Biochemist: The target is a cyclic nucleotide-binding domain-containing protein from Pseudomonadota, with this sequence: MSNQPQKNRLLACLPEAEQERLSPHLELVQMHLGQVVYESGVTLEHAYFPIDCIVSLLYVMSDGDSSETAMVGNEGMVGVSLFMGGEATSGRAVVQSDGQAFRLKAIVLKQEFKRSDALQHLLLRYTQALLTQITQTPNCVSKVMHRIPGTDRSISRKW

The starting design is a 93-residue minibinder: RKYSKKEAIRRYNEEIDEYLESDDLDSDERIEMFAAYVGFVEQVLSGTMTEDQISEFFDMVENGASPKELFEYLKKVSPNPYFQKYYDEFLNR

Structure prediction before any mutation:
């Protein structure tokens, strides 16, 4: 395999069979500081799985004066709305630290999500942890995602 | 009796926990239910739902509303055209 899904720790939690099915579809991409991964309300065509970049998720409140932030490193993914049946979101994602990520077409992620119980459990738990992080520490990127099965979140712990 | 975004997220987490602990998973209908919950949470996070609307959503869930009924409700209360586009994608499946 030229792509090594385990370079992203979330993907590394999957059984080998799931990793092998996804590997041909993972595209290694360079992410640049300040790059906008998605804007609010824009259709998402890909999910991103950071390897050594960091992506900030920004949610703008309706009152306009609070932005809640989460940081996504190699412990997670960008694009959780994709496996929930939609491609649009009310937030935006911006690269905060240069590095590489795997990029995966939304259609492929949706297909694997429907066929794999392991992927369903993993991504639903990740979404739980991510949403909890966003609501508990506004503008803070230090939450530990302890509900994600079988993963070490050392990057999350330094926050 | 105030429904904060924290209360909404706490209830969402409880529903996911219940789903993931179930031995009789029906992935299609349950995934659609989670999609409705994600749409709900995103509207709560963006501040577009009133406390009465949040309470009504949970009442619908407790009364056995289908995913389609929940998406119709969320579409009705959403001011954001991209939430409406998201709900239309689900409703047209």
């Amino acid at each position: 395999m030229s792509n090594q899904p385990q370079k992203n720790r979330l993907l590394a939690c999957l059984p080998e069979a799931e990793q092998e099915r996804l590997s041909p579809h993972l595209e290694l991409v360079q992410m640049h500081l300040g790059q906008v991964v998605y804007e609010s309300g824009v259709t998402l065509e890909h999910a991103y799985f950071p390897i050594d970049c960091i992506v900030s998720l920004l949610y703008v409140m309706s009152d306009g004066d609070s932005s809640e932030t989460a940081m996504v490193g190699n412990e997670g993914m960008v694009g959780v709305s994709l496996f929930m049946g939609g491609e649009a979101t009310s937030g935006r994602a911006v690269v905060q630290s240069d590095g590489q990520a795997f990029r995966l077409k939304a259609i492929v992620l949706k297909q694997e999500f429907k066929r794999s119980d392991a992927l369903q459990h993993l991504l639903l738990r990740y979404t739980q942890a991510l949403l909890t992080q966003i609501t508990q520490t506004p503008n803070c990127v230090s939450k530990v995602m302890h509900r994600i099965p079988g993963t070490d979140r050392s990057i999350s712990r330094k926050w | 009796r105030k429904y904060s975004k924290k209360e909404a997220i706490r209830r969402y987490n409880e529903e996911i926990d219940e789903y993931l602990e179930s031995d009789d998973l029906d992935s299609d209908e349950r995934i659609e239910m989670f999609a409705a919950y994600v749409g709900f949470v995103e509207q709560v996070l963006s501040g577009t739902m009133t406390e009465d609307q949040i309470s009504e959503f949970f009442d619908m869930v407790e009364n056995g509303a289908s995913p389609k009924e929940l998406f119709e409700y969320l579409k009705k209360v959403s001011p954001n055209p991209y939430f409406q586009k998201y709900y239309d994608e689900f409703l047209n499946r």

How does it sit?

Structural biologist: Every structure and binding effect here is predicted, and none is measured. The binder's first helix lies along the target helix running from His121 to Thr135. Its second helix covers the target's Met84, Phe113, Leu124 and Leu131, and its fifth meets the target loop from Gly85 to Ser90. Each round is compared with the parent sequence, the best design so far, and its substitutions carry forward only if it does better.

Biochemist: What does F34I/Y82D do?

Structural biologist: It brings a large predicted loss. The binder's Phe34 packs against the target's Met84 and Leu124, while its Tyr82 only grazes the target loops. The variant has no reliable pose, but isoleucine may fill that hydrophobic patch less well than a ring.

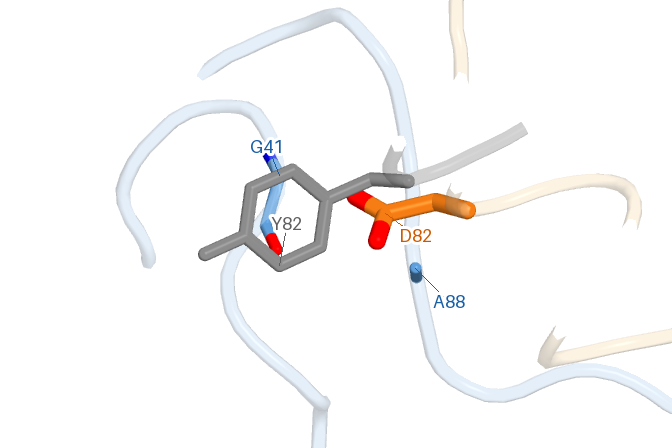
Y82D overlaid on the parent pose near Gly41 and Ala88, with the old side chain gray, the new one orange and target residues blue. Here and below, any dashes link polar atoms that lie close in one sampled model; a bond that most other predictions lack is treated as absent in the text.

Biochemist: And S46L/K68R?

Structural biologist: Predicted binding is essentially unchanged, so the parent stays. The binder's Ser46 brushes the target's Met61 and Ser62, whereas leucine, in a shifted pose, packs on the target's Tyr59. Neither lysine nor arginine at binder position 68 makes steady contact. An added hydrophobic contact does not guarantee a gain.

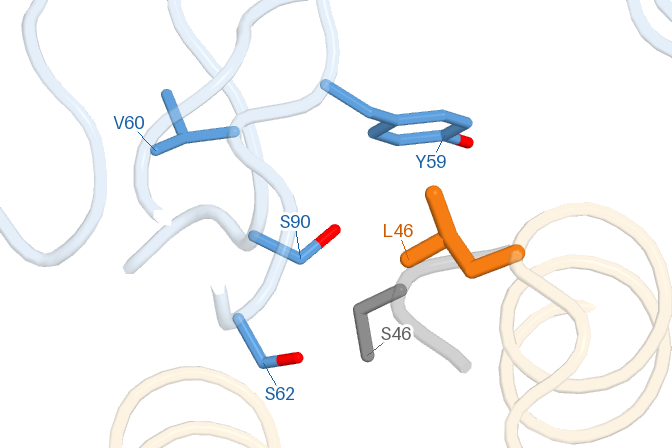
S46L with target residues Tyr59, Val60, Ser62 and Ser90.

Biochemist: How does K5M/Y19F fare?

Structural biologist: It underperforms in silico. In the binder's first helix, Lys5 rests on the target's Met61 and Tyr19 on its Leu124. Both replacements keep a nonpolar surface, yet the placement becomes uncertain. The lost charge or hydroxyl may matter, though these contacts don't show why.

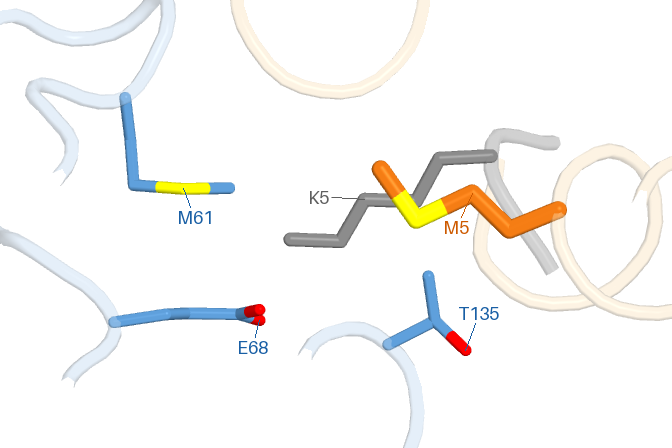
K5M with target residues Met61, Glu68 and Thr135.

Biochemist: What about L20E/E42V?

Structural biologist: The pair is predicted to be very harmful. The binder's Leu20 nestles against the target's His121, Leu124 and Arg125, where glutamate would plausibly pay a price for burying its charge. Valine also removes a polar group from binder position 42, near the target's Ser90. No dependable complex emerges to separate these effects.

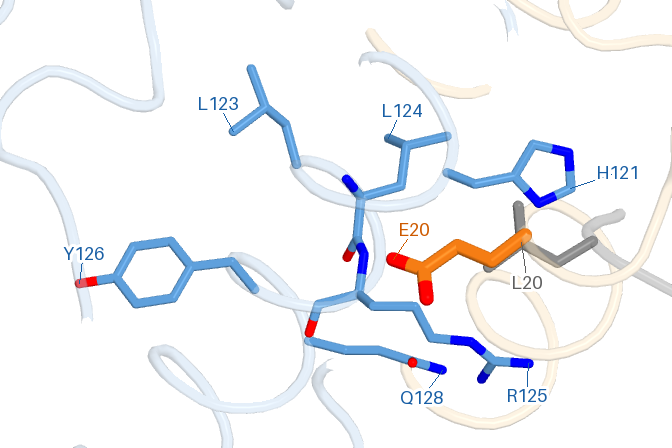
L20E overlaid on the parent pose near His121, Leu124 and Arg125.

Biochemist: Next is N13W/L45W.

Structural biologist: Predicted binding is sharply reduced. The binder's Asn13 hydrogen-bonds to the target's Thr132 and the backbone of its Gln128, and binder Leu45 lightly touches target Ile134 and Thr135. The variant finds no convincing fit, perhaps because tryptophan disrupts those bonds or crowds either site.

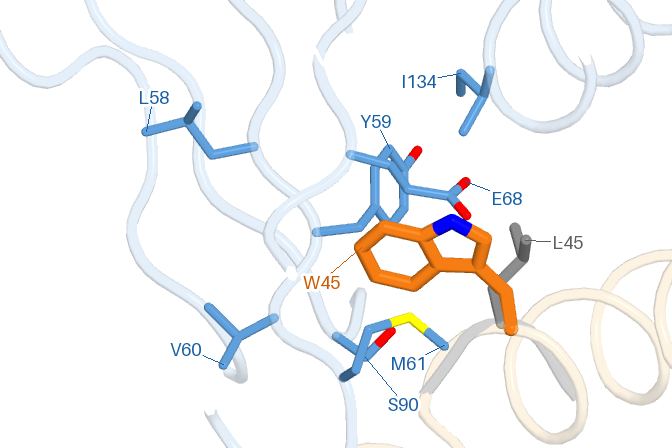
L45W overlaid on the parent pose near Tyr59, Met61 and Ile134.

Biochemist: What happens with D17K/Y82D?

Structural biologist: It is a predicted loss, with no settled pose. The binder's Asp17 hydrogen-bonds to the target's Gln128. Lysine cannot accept that bond and may be repelled by the target's Arg125 nearby, although losing the binder's Tyr82 ring could also contribute.

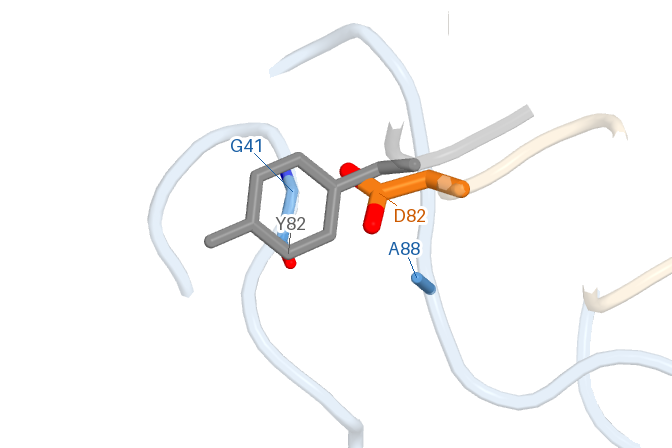
Y82D with target residues Gly41 and Ala88.

Biochemist: And I9T/F34E?

Structural biologist: That underperforms badly in silico. Binder Ile9 packs on target Thr135, and threonine offers less nonpolar surface. Glutamate at binder position 34 would bring a charge up against the target's Met84 and Leu124. Either might explain why the binder no longer docks convincingly.

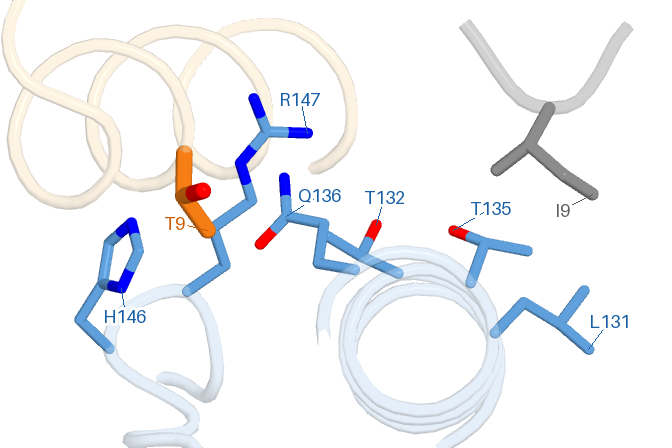
I9T overlaid on the parent pose near Leu131, Thr132 and Thr135.

Biochemist: Where does E42T/Y86T land?

Structural biologist: Predicted binding is greatly reduced, and the pose is unresolved. The binder's Tyr86 lies on the target's Gly85. Glycine leaves backbone exposed for a flat ring to cover, which threonine probably cannot do. Shortening the binder's Glu42, which skims target Thr89 and Ser90, may cost something too.

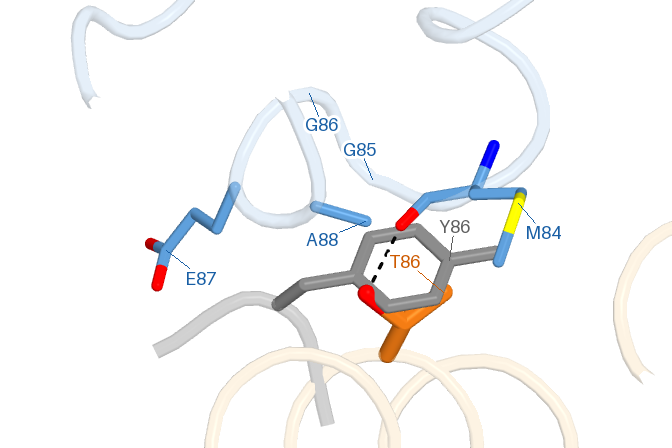
Y86T with the target stretch from Met84 to Ala88.

Biochemist: What about N13D/V38A?

Structural biologist: It is predicted to be harmful. Aspartate keeps the shape of binder Asn13 but loses its side-chain hydrogen-bond donor, beside the target's Gln128 and Thr132. Alanine trims binder Val38 where it meets target Met84. Both are plausible costs, though no trustworthy pose shows which matters.

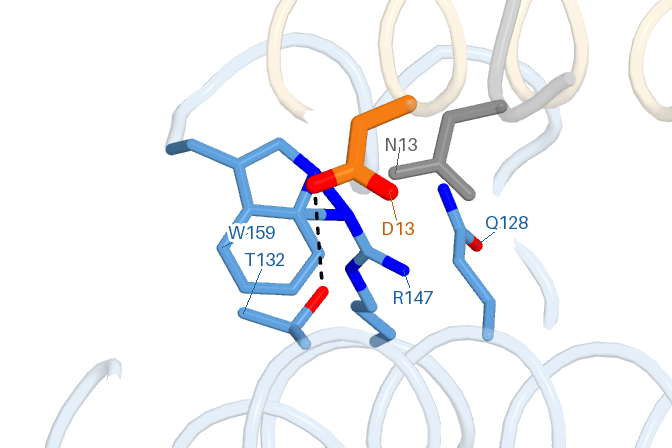
N13D with target residues Gln128, Thr132, Arg147 and Trp159.

Biochemist: How about D17R/I31V?

Structural biologist: The predicted loss is large, and the binder's position is left uncertain. Like lysine, arginine reverses the charge of binder Asp17, the partner of target Gln128. Valine shortens binder Ile31 and may loosen its packing on target Phe113.

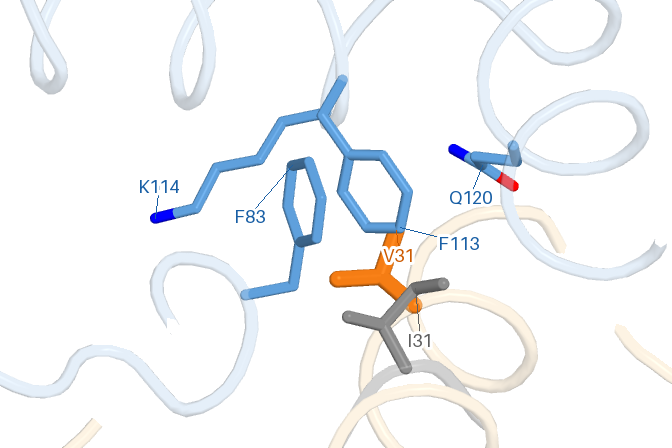
I31V with target residues Phe83, Phe113, Lys114 and Gln120.

Biochemist: And F34A/Y82F?

Structural biologist: Predicted binding is much reduced. Alanine strips away the binder ring that covers the target's Met84 and Leu124, while binder position 82 loses only a hydroxyl. I suspect the missing ring, but that is an inference from a paired change with no clear pose.

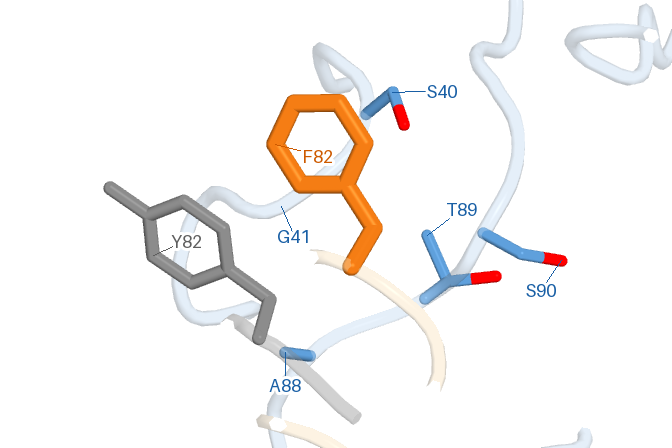
Y82F with target residues Ser40, Gly41, Ala88 and Ser90.

Biochemist: What does Y12R/Y82W give?

Structural biologist: A heavy predicted loss. The binder's Tyr12 packs against the target's Leu131, a hydrophobic partner likely to suit a ring better than a charge. Tryptophan adds bulk at binder position 82, beside target Gly41 and Ala88. The variant cannot be placed with confidence.

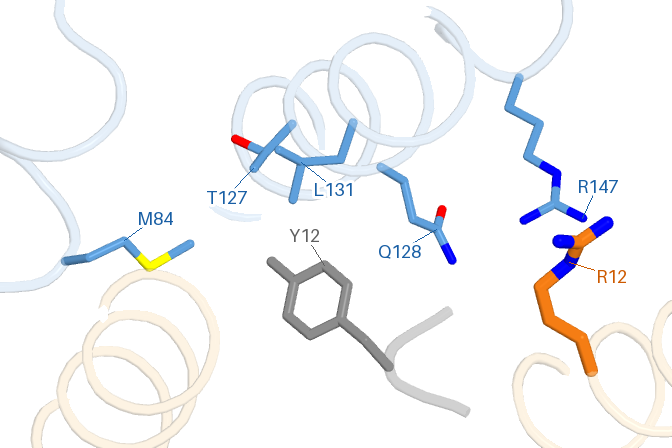
Y12R overlaid on the parent pose near Thr127, Gln128 and Leu131.

Biochemist: Then E14K/S46L?

Structural biologist: It outperforms the parent by a wide margin in silico and becomes the new parent sequence. Binder Leu46 again reaches target Tyr59, and the pose shifts. New hydrogen bonds join binder Tyr12 to target Thr127, binder Glu42 to target Tyr59, and binder Asn80 to the backbone of target Val60. Binder Phe34 gives up target Met84.

Neither glutamate nor lysine at binder position 14 has steady target contact. Since S46L brings no predicted gain alongside K68R, the charge reversal may help indirectly, but neither substitution is tested alone.

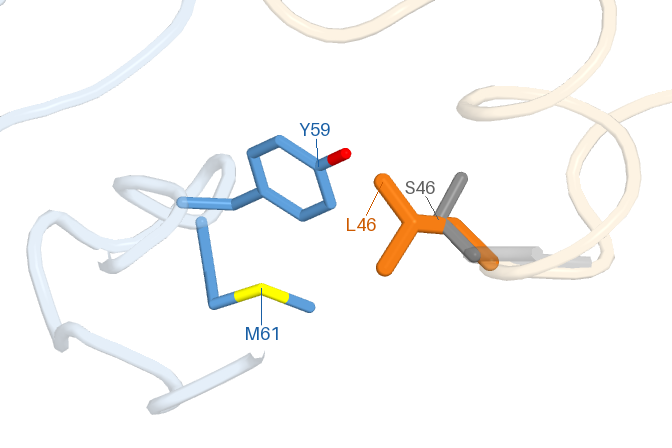
S46L near Tyr59 and Met61, with the old binder overlaid on the new pose.

Biochemist: From that parent, what does F34W/F83M do?

Structural biologist: It is predicted to be strongly harmful, leaving no credible pose. Binder Phe34 now rests on target Leu124, where tryptophan may be too large. Methionine removes the binder's Phe83 ring from the target's Tyr59 and Ser90.

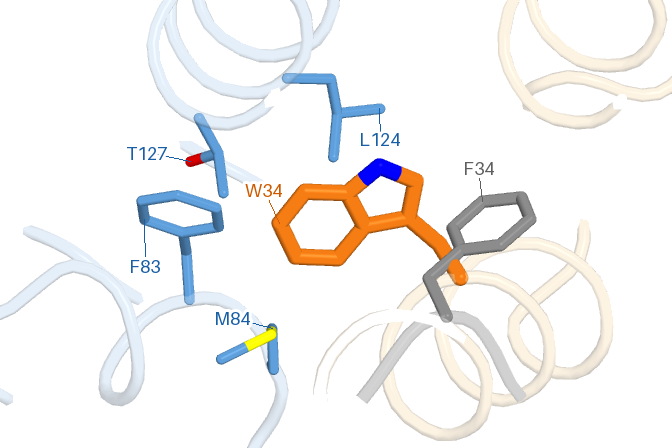
F34W with target residues Phe83, Met84, Leu124 and Thr127.

Biochemist: And L25Y/Y82D?

Structural biologist: It falls far behind the parent in silico. The binder's loop residue Leu25 packs on target Asp117 and makes a backbone hydrogen bond with target Gln120, whereas tyrosine merely brushes target His121. Binder Tyr82, now lying on target Ser40 and Val60, trades that packing for an aspartate hydrogen bond to Ser40. The pose shifts, and the binder's Tyr12, Ile31 and Leu45 lose packing too. The new bond seems poor compensation.

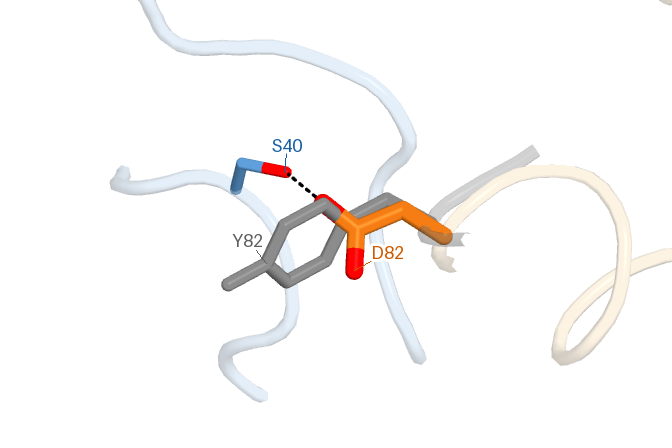
Y82D near Ser40, with the old binder overlaid on the new pose.

Biochemist: How does F83L/K85E turn out?

Structural biologist: It is a large predicted loss. Unlike the binder's Phe83, leucine misses target Tyr59 and hardly reaches target Ser90. Binder Lys85 packs on target Gly41, but glutamate makes no lasting contact. Binder Glu42 also loses its hydrogen bond to Tyr59, suggesting that the ring helps organize this patch.

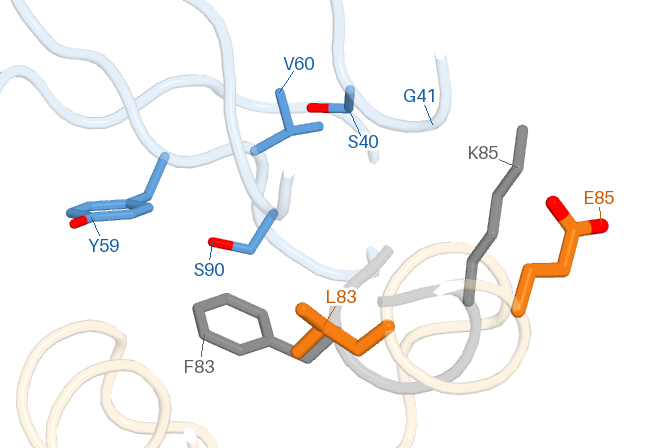
F83L/K85E with target residues Ser40, Gly41, Tyr59, Val60 and Ser90.

Biochemist: What about D28Y/N80K?

Structural biologist: Predicted binding is severely reduced, with no well-defined complex. Tyrosine cannot keep binder Asp28's salt bridge to target Lys114, and lysine may be too long to reproduce binder Asn80's bond to the target's Val60 backbone.

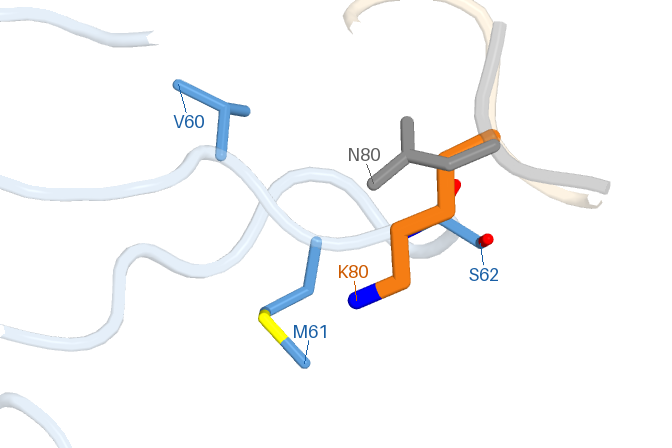
N80K overlaid on the parent pose near Val60, Met61 and Ser62.

Biochemist: And I16V/T48D?

Structural biologist: The pair is predicted to be helpful, and both substitutions are kept. Binder Ile16 packs on target Leu124 and Gln128, while valine retains only Gln128. Binder position 48, in a loop, makes no steady contact before or after. Binder Asn80 gains packing on target Ser62, but binder Tyr12 loses target Thr127. These contacts don't readily explain the gain.

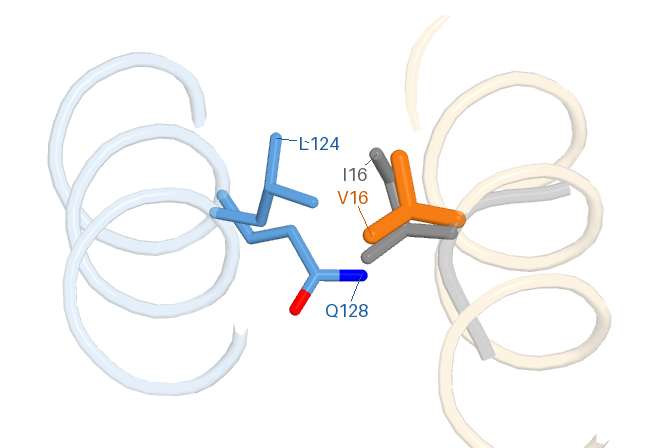
I16V with target residues Leu124 and Gln128.

Biochemist: Which design is best overall?

Structural biologist: The one carrying E14K/I16V/S46L/T48D, which far outperforms the start in silico and has a confidently predicted interface: RKYSKKEAIRRYNKEVDEYLESDDLDSDERIEMFAAYVGFVEQVLLGDMTEDQISEFFDMVENGASPKELFEYLKKVSPNPYFQKYYDEFLNR

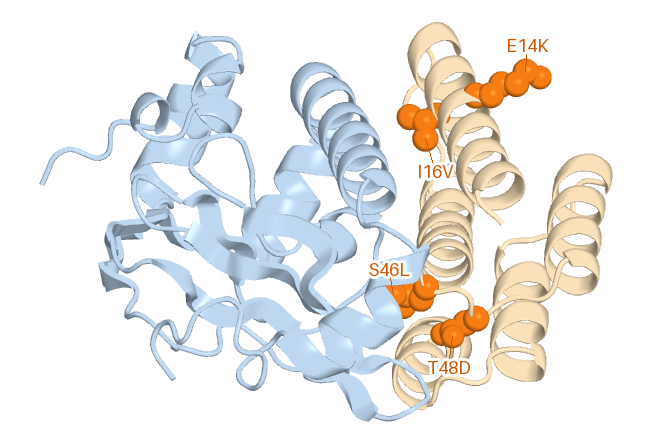
The final complex, with the target pale blue, the binder pale orange and the side chains that differ from the start as orange spheres.

Biochemist: So what does this target want from a binder?

Structural biologist: The substitutions come in pairs, so individual preferences are inferences. The predictions favor a hydrophobic core, with the binder's Tyr12, Leu20, Ile31, Phe34 and Val38 covering the target's Met84, Phe113, Leu124 and Leu131. Phenylalanine looks well sized at binder position 34, where smaller, larger and charged replacements all accompany predicted losses.

Around that core, they favor short polar side chains: binder Asn13 and Asp17 against target Gln128, and binder Asp17 and Asp28 forming salt bridges with target Arg125 and Lys114. The target's Tyr59 is best served by packing from binder Leu46 and Phe83 and a hydrogen bond from binder Glu42, with binder Asn80 holding the neighboring backbone. Tyrosines at binder positions 82 and 86 suit the target's loops.

They argue against charges in the hydrophobic core, a positive residue at binder position 17, stripping the fifth helix of its rings, and adding tryptophan bulk at the contact sites tried.